# Side-chain changes in a minibinder against a Mycobacteroides abscessus membrane protein

The target, from a conserved membrane protein family of Mycobacteroides abscessus: MSPKGAPKLPSFAPKHVVYMVFGESAGTGTLTYLDVDSRPHRVDFTTLPWTHEEVTTRTSMLANLMAQSTGDELGCRIIVNGEVRDEQVQSREQGSVACKVKSA

The starting 88-residue binder: PSEEFKAVAQQILRLLPPDQAEEFQRIIEKVIKTLSDPQLEQLAAMLSVFHDQIQEAAKRGSKNADELLKNIIDTVKDYPEIQAEEEG

Backbone model:
């Protein structure tokens, strides 16, 4: 709280953190993501892409997403306010992929 | 709460190669010294869910499961109160 007298308030516009899991050949699988309160959620998927949005007014959020599937070319992506902050693709069959943004 | 966290952390340690296990052990010690009981409960719950996903991946023979393990270690390192200590 050192900058007490800052006259410009930070934007209170909601921060939109979008998780994506994708891959045309990835098949079925399981993913886990962290919500705005750092609580883990597991999702089983049979179709992709999977998209989920977390909305927060906090200054930061620990964004974490991991997935595994039966197929190949499984990918993950974390988008913060329209900007891609992390993206990973695993080319091997039955692969695992993880994306994170430590101060989203 | 500390024992619950230690129990799940030990399960994850058993999955790690020696060099990563040494790093994670140091992180575990820092977490126990730094976090309050409610924070330890939250982290233990998070690690339990991550551990279950890794166990499912191993059971299915998933490739690159070590990437999930790395993600877990990094997530613990990046927990806000642990990360805040790095700047002093």
């Amino acid at each position: 709280m050192s900058p007490k007298g800052a006259p410009k308030l930070p934007s209170f516009a909601p921060k939109h953190v979008v998780y994506m899991v994708f891959g045309e050949s990835a098949g079925t699988g399981t993913l886990t993501y962290l919500d705005v309160d750092s609580r883990p959620h597991r999702v089983d998927f049979t179709t992709l892409p999977w998209t989920h949005e977390e909305v927060t007014t906090r200054t930061s959020m620990l964004a974490n997403l991991m997935a595994q599937s039966t197929g190949d070319e499984l990918g993950c992506r974390i988008i913060v306010n329209g900007e891609v902050r992390d993206e990973q693709v695993q080319s091997r069959e039955q692969g695992s992929v993880a994306c994170k943004v430590k101060s989203a | 709460p500390s024992e619950e966290f230690k129990a799940v952390a030990q399960q994850i340690l058993r999955l790690l190669p020696p060099d990563q296990a040494e790093e994670f052990q140091r992180i575990i010690e820092k977490v126990i010294k730094t976090l309050s009981d409610p924070q330890l409960e939250q982290l233990a719950a998070m690690l339990s869910v991550f551990h279950d996903q890794i166990q499912e991946a191993a059971k299915r023979g998933s490739k690159n499961a070590d990437e999930l393990l790395k993600n877990i270690i990094d997530t613990v390192k990046d927990y806000p109160e642990i990360q805040a200590e790095e700047e002093g």

The site lies mainly on the target's strands. Binder helix 3 faces target Thr32, Leu34, Pro40 and Met66, the following loop runs along target Gln94 and Ser96, and helix 4 covers target Asn64, Lys100 and Lys102. All structures and binding outcomes are computed, and none is confirmed by measurement. Each mutant is made from, and compared with, the best design so far, called the template.

## 1. M46F

The M46F mutant is predicted to bind far worse than the template. Met46, in binder helix 3, rests on target Leu34, whereas phenylalanine yields no reliable complex. A rigid ring may be too bulky here.

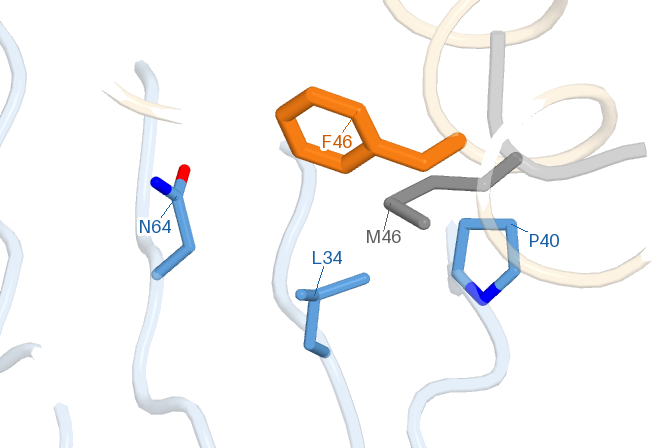
M46F near target Leu34, Pro40 and Asn64, with the old side chain gray, the new one orange and target residues blue. The close-ups each come from a single predicted structure, whose polar contacts are dashed; the discussion ignores those that don't recur across predictions.

## 2. S62R

The prediction for S62R is, in short, far better. Ser62 in the binder loop only grazes the target, and arginine makes no lasting contact, so any benefit seems indirect. Binder Asn64 gains hydrogen bonds to target Arg92 and the Gln94 backbone, while binder Lys63 loses backbone pairing. This mutant becomes the template.

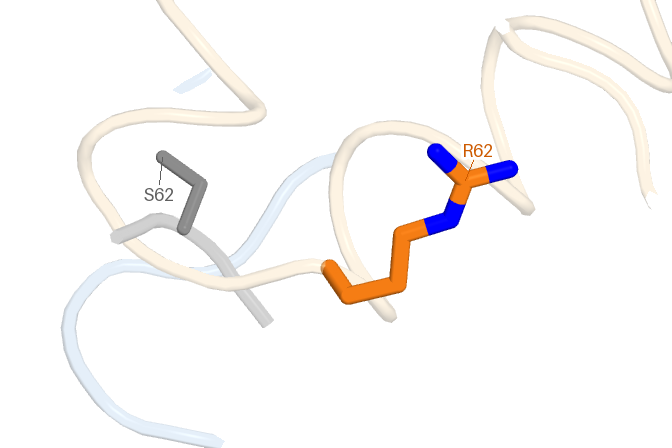
S62R, with the old binder superimposed on the new pose and no target residue near enough to draw.

## 3. F50Q

Against the target, F50Q performs far worse than the template in the model. Phe50 of binder helix 3 covers target Thr32, Leu34 and Met66; with glutamine, no convincing pose emerges. Losing that nonpolar cover appears costly in this template.

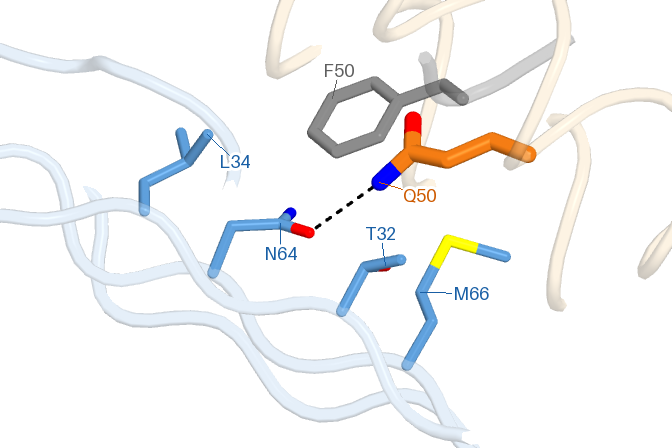
F50Q beside target Thr32, Leu34, Asn64 and Met66.

## 4. M46I

With M46I in the binder, predicted affinity rises. Isoleucine keeps the contact with target Leu34 and adds Ser38, while binder Phe50 reaches target Asn64. A compact, branched side chain seems to fit better than methionine or phenylalanine. The change is carried forward.

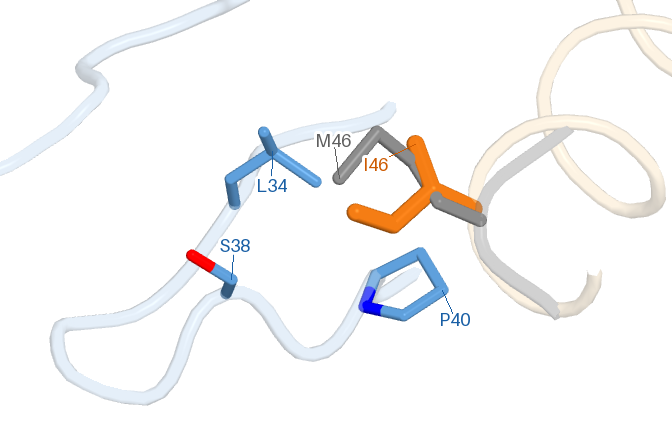
M46I beside target Leu34, Ser38 and Pro40.

## 5. Q42Y, F50N and Q53H

Carrying Q42Y, F50N and Q53H, the binder is expected to interact far more weakly. In the template's helix 3, Gln42 hydrogen-bonds to the target Asp37 backbone, Phe50 covers target Leu34 and Met66, and Gln53 bonds to target Thr30 and Thr32. The mutant has no reliable pose, and no single change can be blamed.

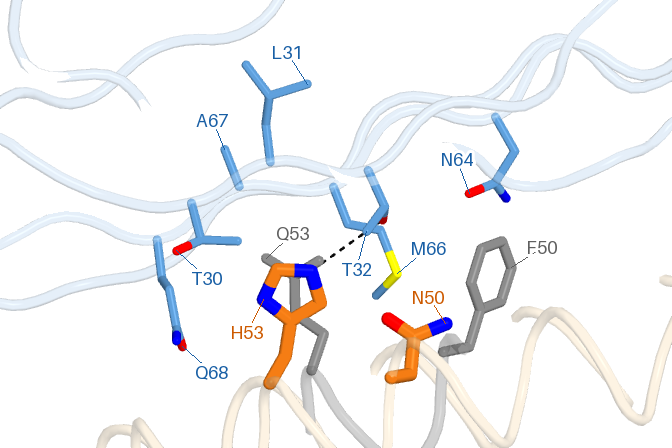
Q53H and F50N near target Thr30, Thr32, Asn64 and Met66.

## 6. V49F, N64Q and T75H

In silico, V49F, N64Q and T75H together should lower affinity sharply. The binder docks differently: position 49 leaves target Pro40 for Leu62, Asn64 and Lys100, while position 75 leaves target Asn64 for Pro40. Binder Gln64 keeps none of the asparagine's loop hydrogen bonds. The individual effects cannot be separated.

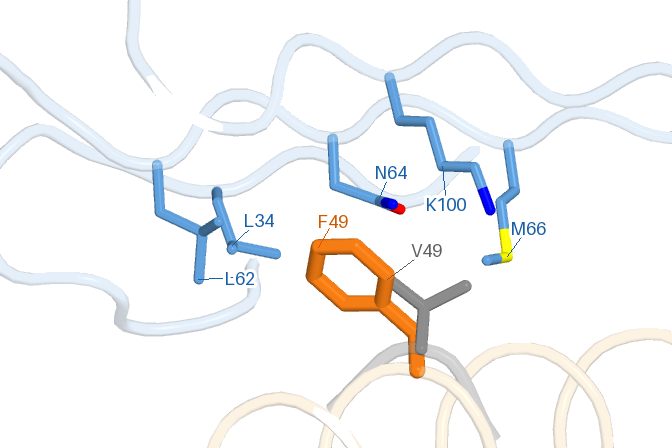
V49F near target Leu62, Asn64 and Lys100, with the old binder superimposed on the new pose.

## 7. L68V

The L68V mutant is predicted to bind far worse. Leu68 of binder helix 4 spans target Met66 and Ser96, but valine reaches only Met66, and binder Gln53 loses its bond to the target Thr32 backbone. The shorter side chain probably underfills this space.

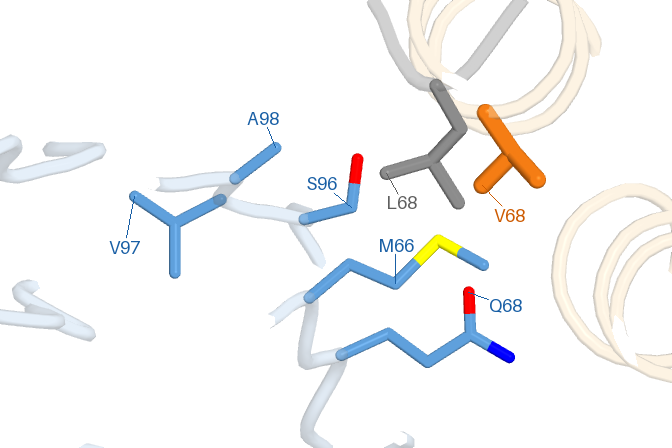
L68V beside target Met66 and Ser96.

## 8. F50Q and Q53D

In a word, the prediction for F50Q with Q53D is better. The pose shifts, and binder Gln50 hydrogen-bonds to target Asn64 while still touching Met66. Binder Asp53 retains a bond to target Thr32 and adds a salt bridge with Arg42, and binder Arg62 now engages target Gln68 and Ser69. Since F50Q alone fared badly in an earlier template, glutamine may depend on Asp53, Ile46 or both. The pair enters the template.

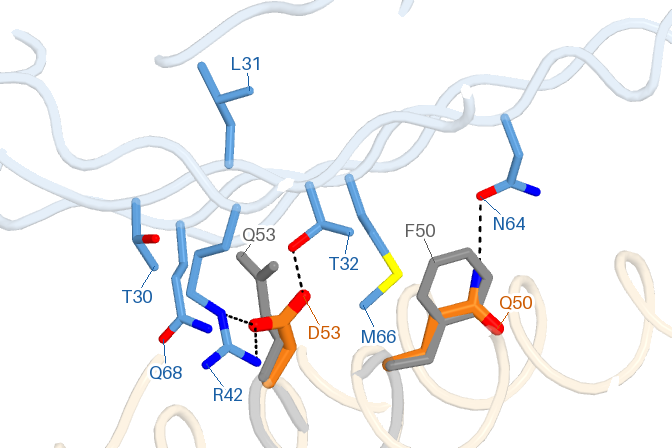
Q53D and F50Q among target Thr32, Arg42, Asn64 and Met66.

## 9. R62Y

R62Y performs far worse than the template in the calculation. Tyrosine in the binder loop still lies against target Gln68, Ser69 and Gln94, but loses arginine's hydrogen bonds to the glutamines. In this pose, packing alone seems a poor substitute for a long hydrogen-bond donor.

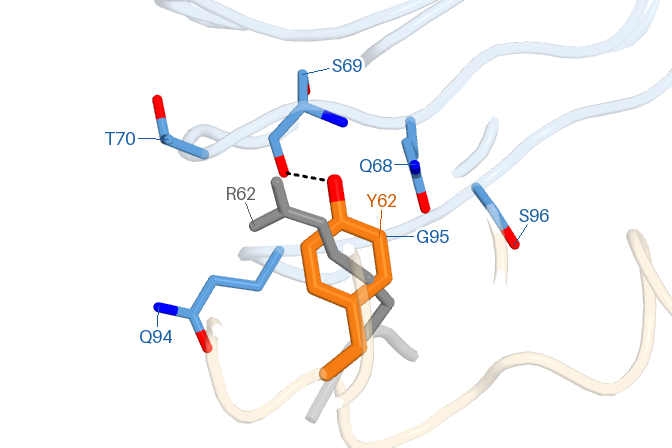
R62Y beside target Gln68, Ser69 and Gln94.

## 10. D53A

When D53A is introduced, predicted affinity falls. Alanine gives up the hydrogen bond to target Thr32 and the salt bridge with target Arg42, and binder Arg62 also loses hydrogen bonds. This suggests that the carboxylate helps hold helix 3 in position.

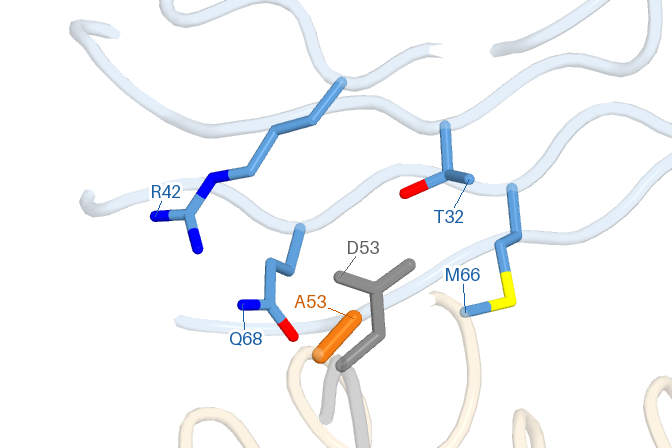
D53A near target Thr32, Arg42, Met66 and Gln68.

## 11. V49Y

Carrying V49Y, the binder forms a far weaker modelled interaction than the template. Val49 in binder helix 3 sits against target Thr32 and Pro40, with its backbone bonded to Arg42. Tyrosine gives no credible pose, so this template may not accommodate the ring.

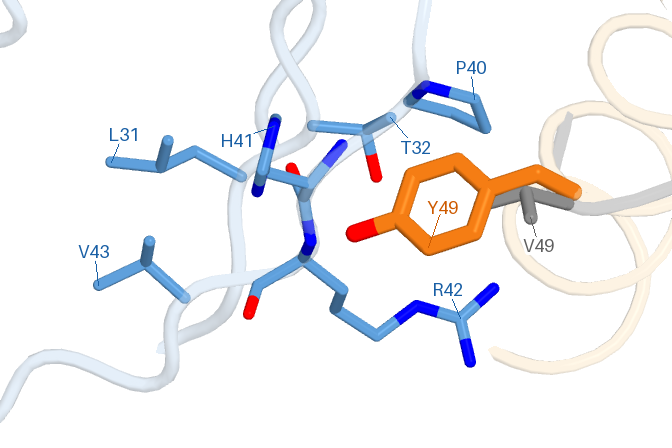
V49Y superimposed on the earlier design's pose, near target Thr32, Pro40, His41 and Arg42.

## 12. E56S, R62M and Y79K

Computationally, E56S, R62M and Y79K should greatly reduce affinity. The pose changes and none of the new residues holds a contact. Binder Glu56 had rested on target Gln68, Arg62 had bonded to it, and Tyr79 had brushed target Leu62. Losing the arginine is a plausible cause, though it is not isolated here.

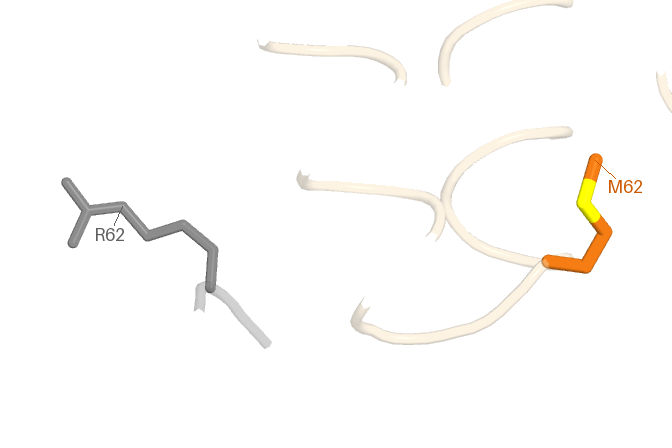
R62M, with the old binder superimposed on the new pose and no target residue within drawing range.

## 13. A45E and K63A

The mutant with A45E and K63A is predicted to bind about as well as the template, which is retained. Glu45 in binder helix 3 settles on target Pro40, which alanine only skimmed. Binder Ala63 preserves the loop's backbone bonds to target Gln94 and Ser96, suggesting that the main chain matters most there.

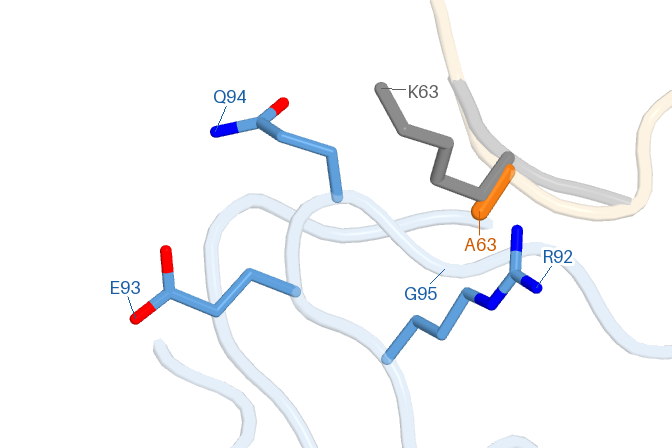
K63A beside target Arg92, Glu93, Gln94 and Gly95.

## 14. V49Y, E67V and E81D

Taken together, V49Y, E67V and E81D are predicted to be better. Binder Tyr49 keeps valine's contacts and extends over target His41 and Arg42. In helix 4, Val67 meets target Val97, where glutamate only grazed Ala98. Binder Asp81, replacing an unengaged glutamate, forms a salt bridge with target Lys102, as binder Asp78 now does too. V49Y alone did badly in the same template, so one or both helix 4 changes apparently make the difference. All three are kept.

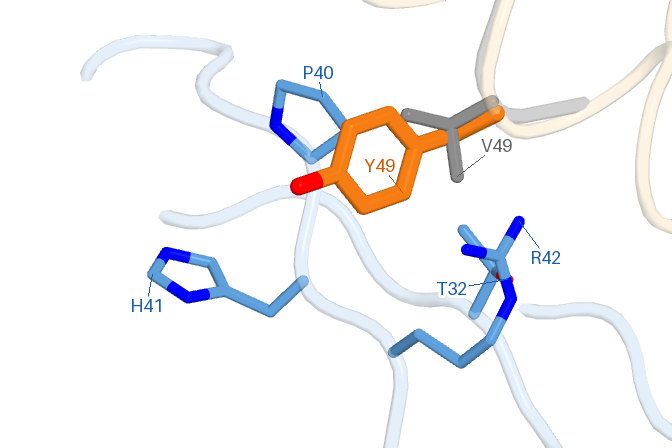
V49Y against target Thr32, Pro40, His41 and Arg42.

## 15. A45E and R60K

With A45E and R60K, modelled binding is on par with the template, which stays. Binder Glu45 again reaches target Pro40, and Lys60, like arginine, scarcely meets target Gln94. Binder Asp78 loses its bridge to target Lys102, perhaps offsetting the added packing.

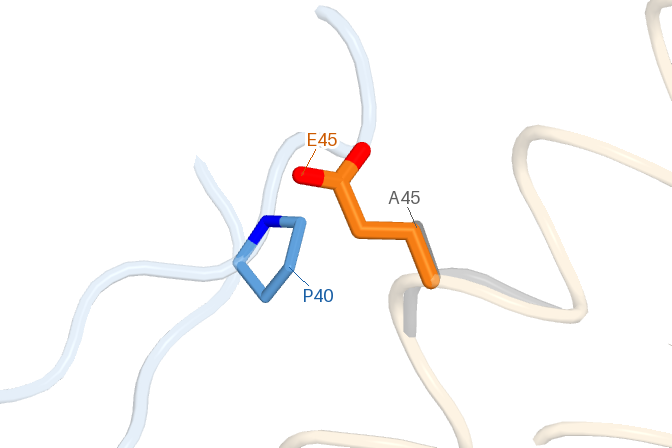
A45E beside target Pro40.

## 16. N64G

With N64G in the binder, predicted affinity falls steeply. Binder Asn64 touches target Gln90 and hydrogen-bonds to the Ser96 backbone, while glycine holds neither. Binder Gln50 and Arg62 lose hydrogen bonds too, so the asparagine may organize the loop and its surroundings.

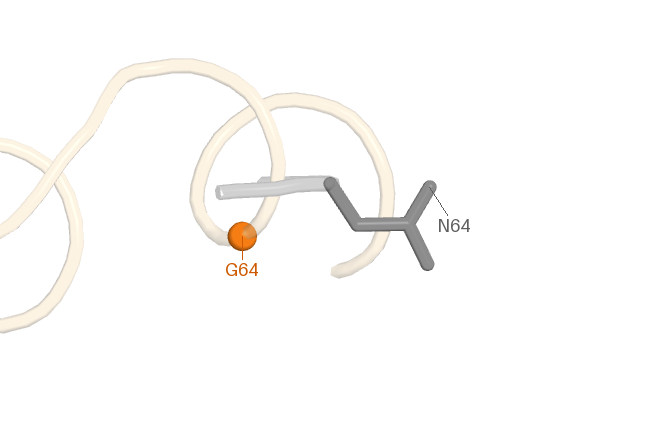
N64G, with the old binder superimposed on the new pose and no target residue close enough to show.

## 17. D74L

Carrying D74L, the binder is expected to interact far more weakly than the template. Leucine in helix 4 still touches target Lys100 but cannot form aspartate's salt bridge, and binder Arg62 releases target Gln68 and Ser69. Charge pairing probably matters more here than nonpolar contact.

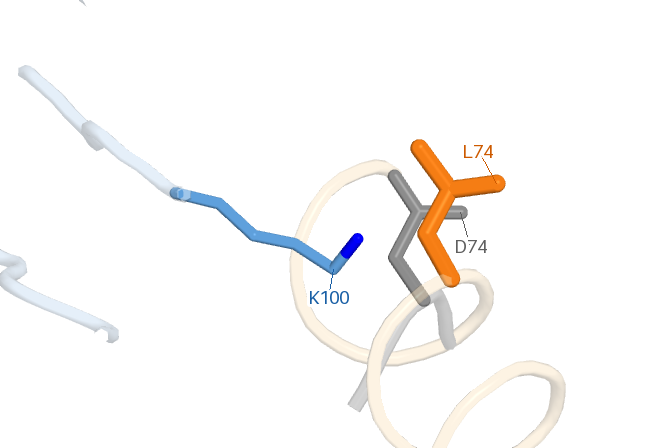
D74L beside target Lys100.

## What the predictions favor

The best design is mutant 14, which carries M46I, V49Y, F50Q, Q53D, S62R, E67V and E81D and is predicted to bind far better than the start: PSEEFKAVAQQILRLLPPDQAEEFQRIIEKVIKTLSDPQLEQLAAILSYQHDDIQEAAKRGRKNADVLLKNIIDTVKDYPDIQAEEEG

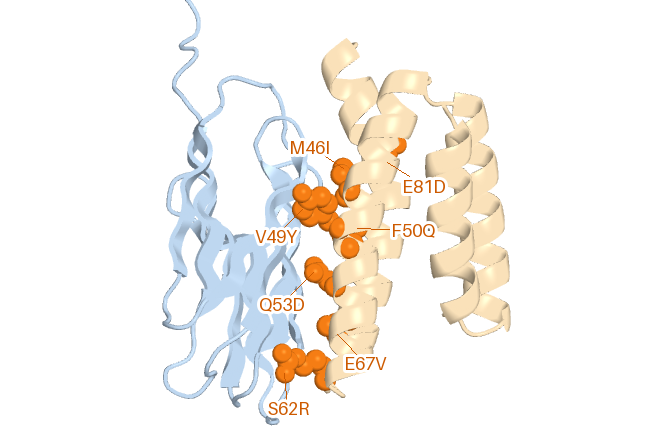
The final complex, with the target pale blue, the binder pale orange and the changed side chains as orange spheres.

In binder helix 3, the predictions favor isoleucine at 46 against target Leu34, and Gln50 together with Asp53 facing target Asn64, Thr32 and Arg42. In the binder loop, they favor Arg62 for hydrogen bonds to target Gln68 and Gln94, and Asn64 for the target Ser96 backbone. In helix 4, they favor Leu68 over target Met66 and Ser96, and Asp74 against target Lys100, with further aspartates at 78 and 81 accompanying target Lys102. Binder positions 45, 60 and 63 appear tolerant of the changes tried.

They disfavor phenylalanine at binder position 46, shortening at 53, 64 or 68, tyrosine at 62 and loss of charge at 74. Gln50 and Tyr49 are favored only in combination with other changes, since each is predicted to weaken binding greatly when introduced alone.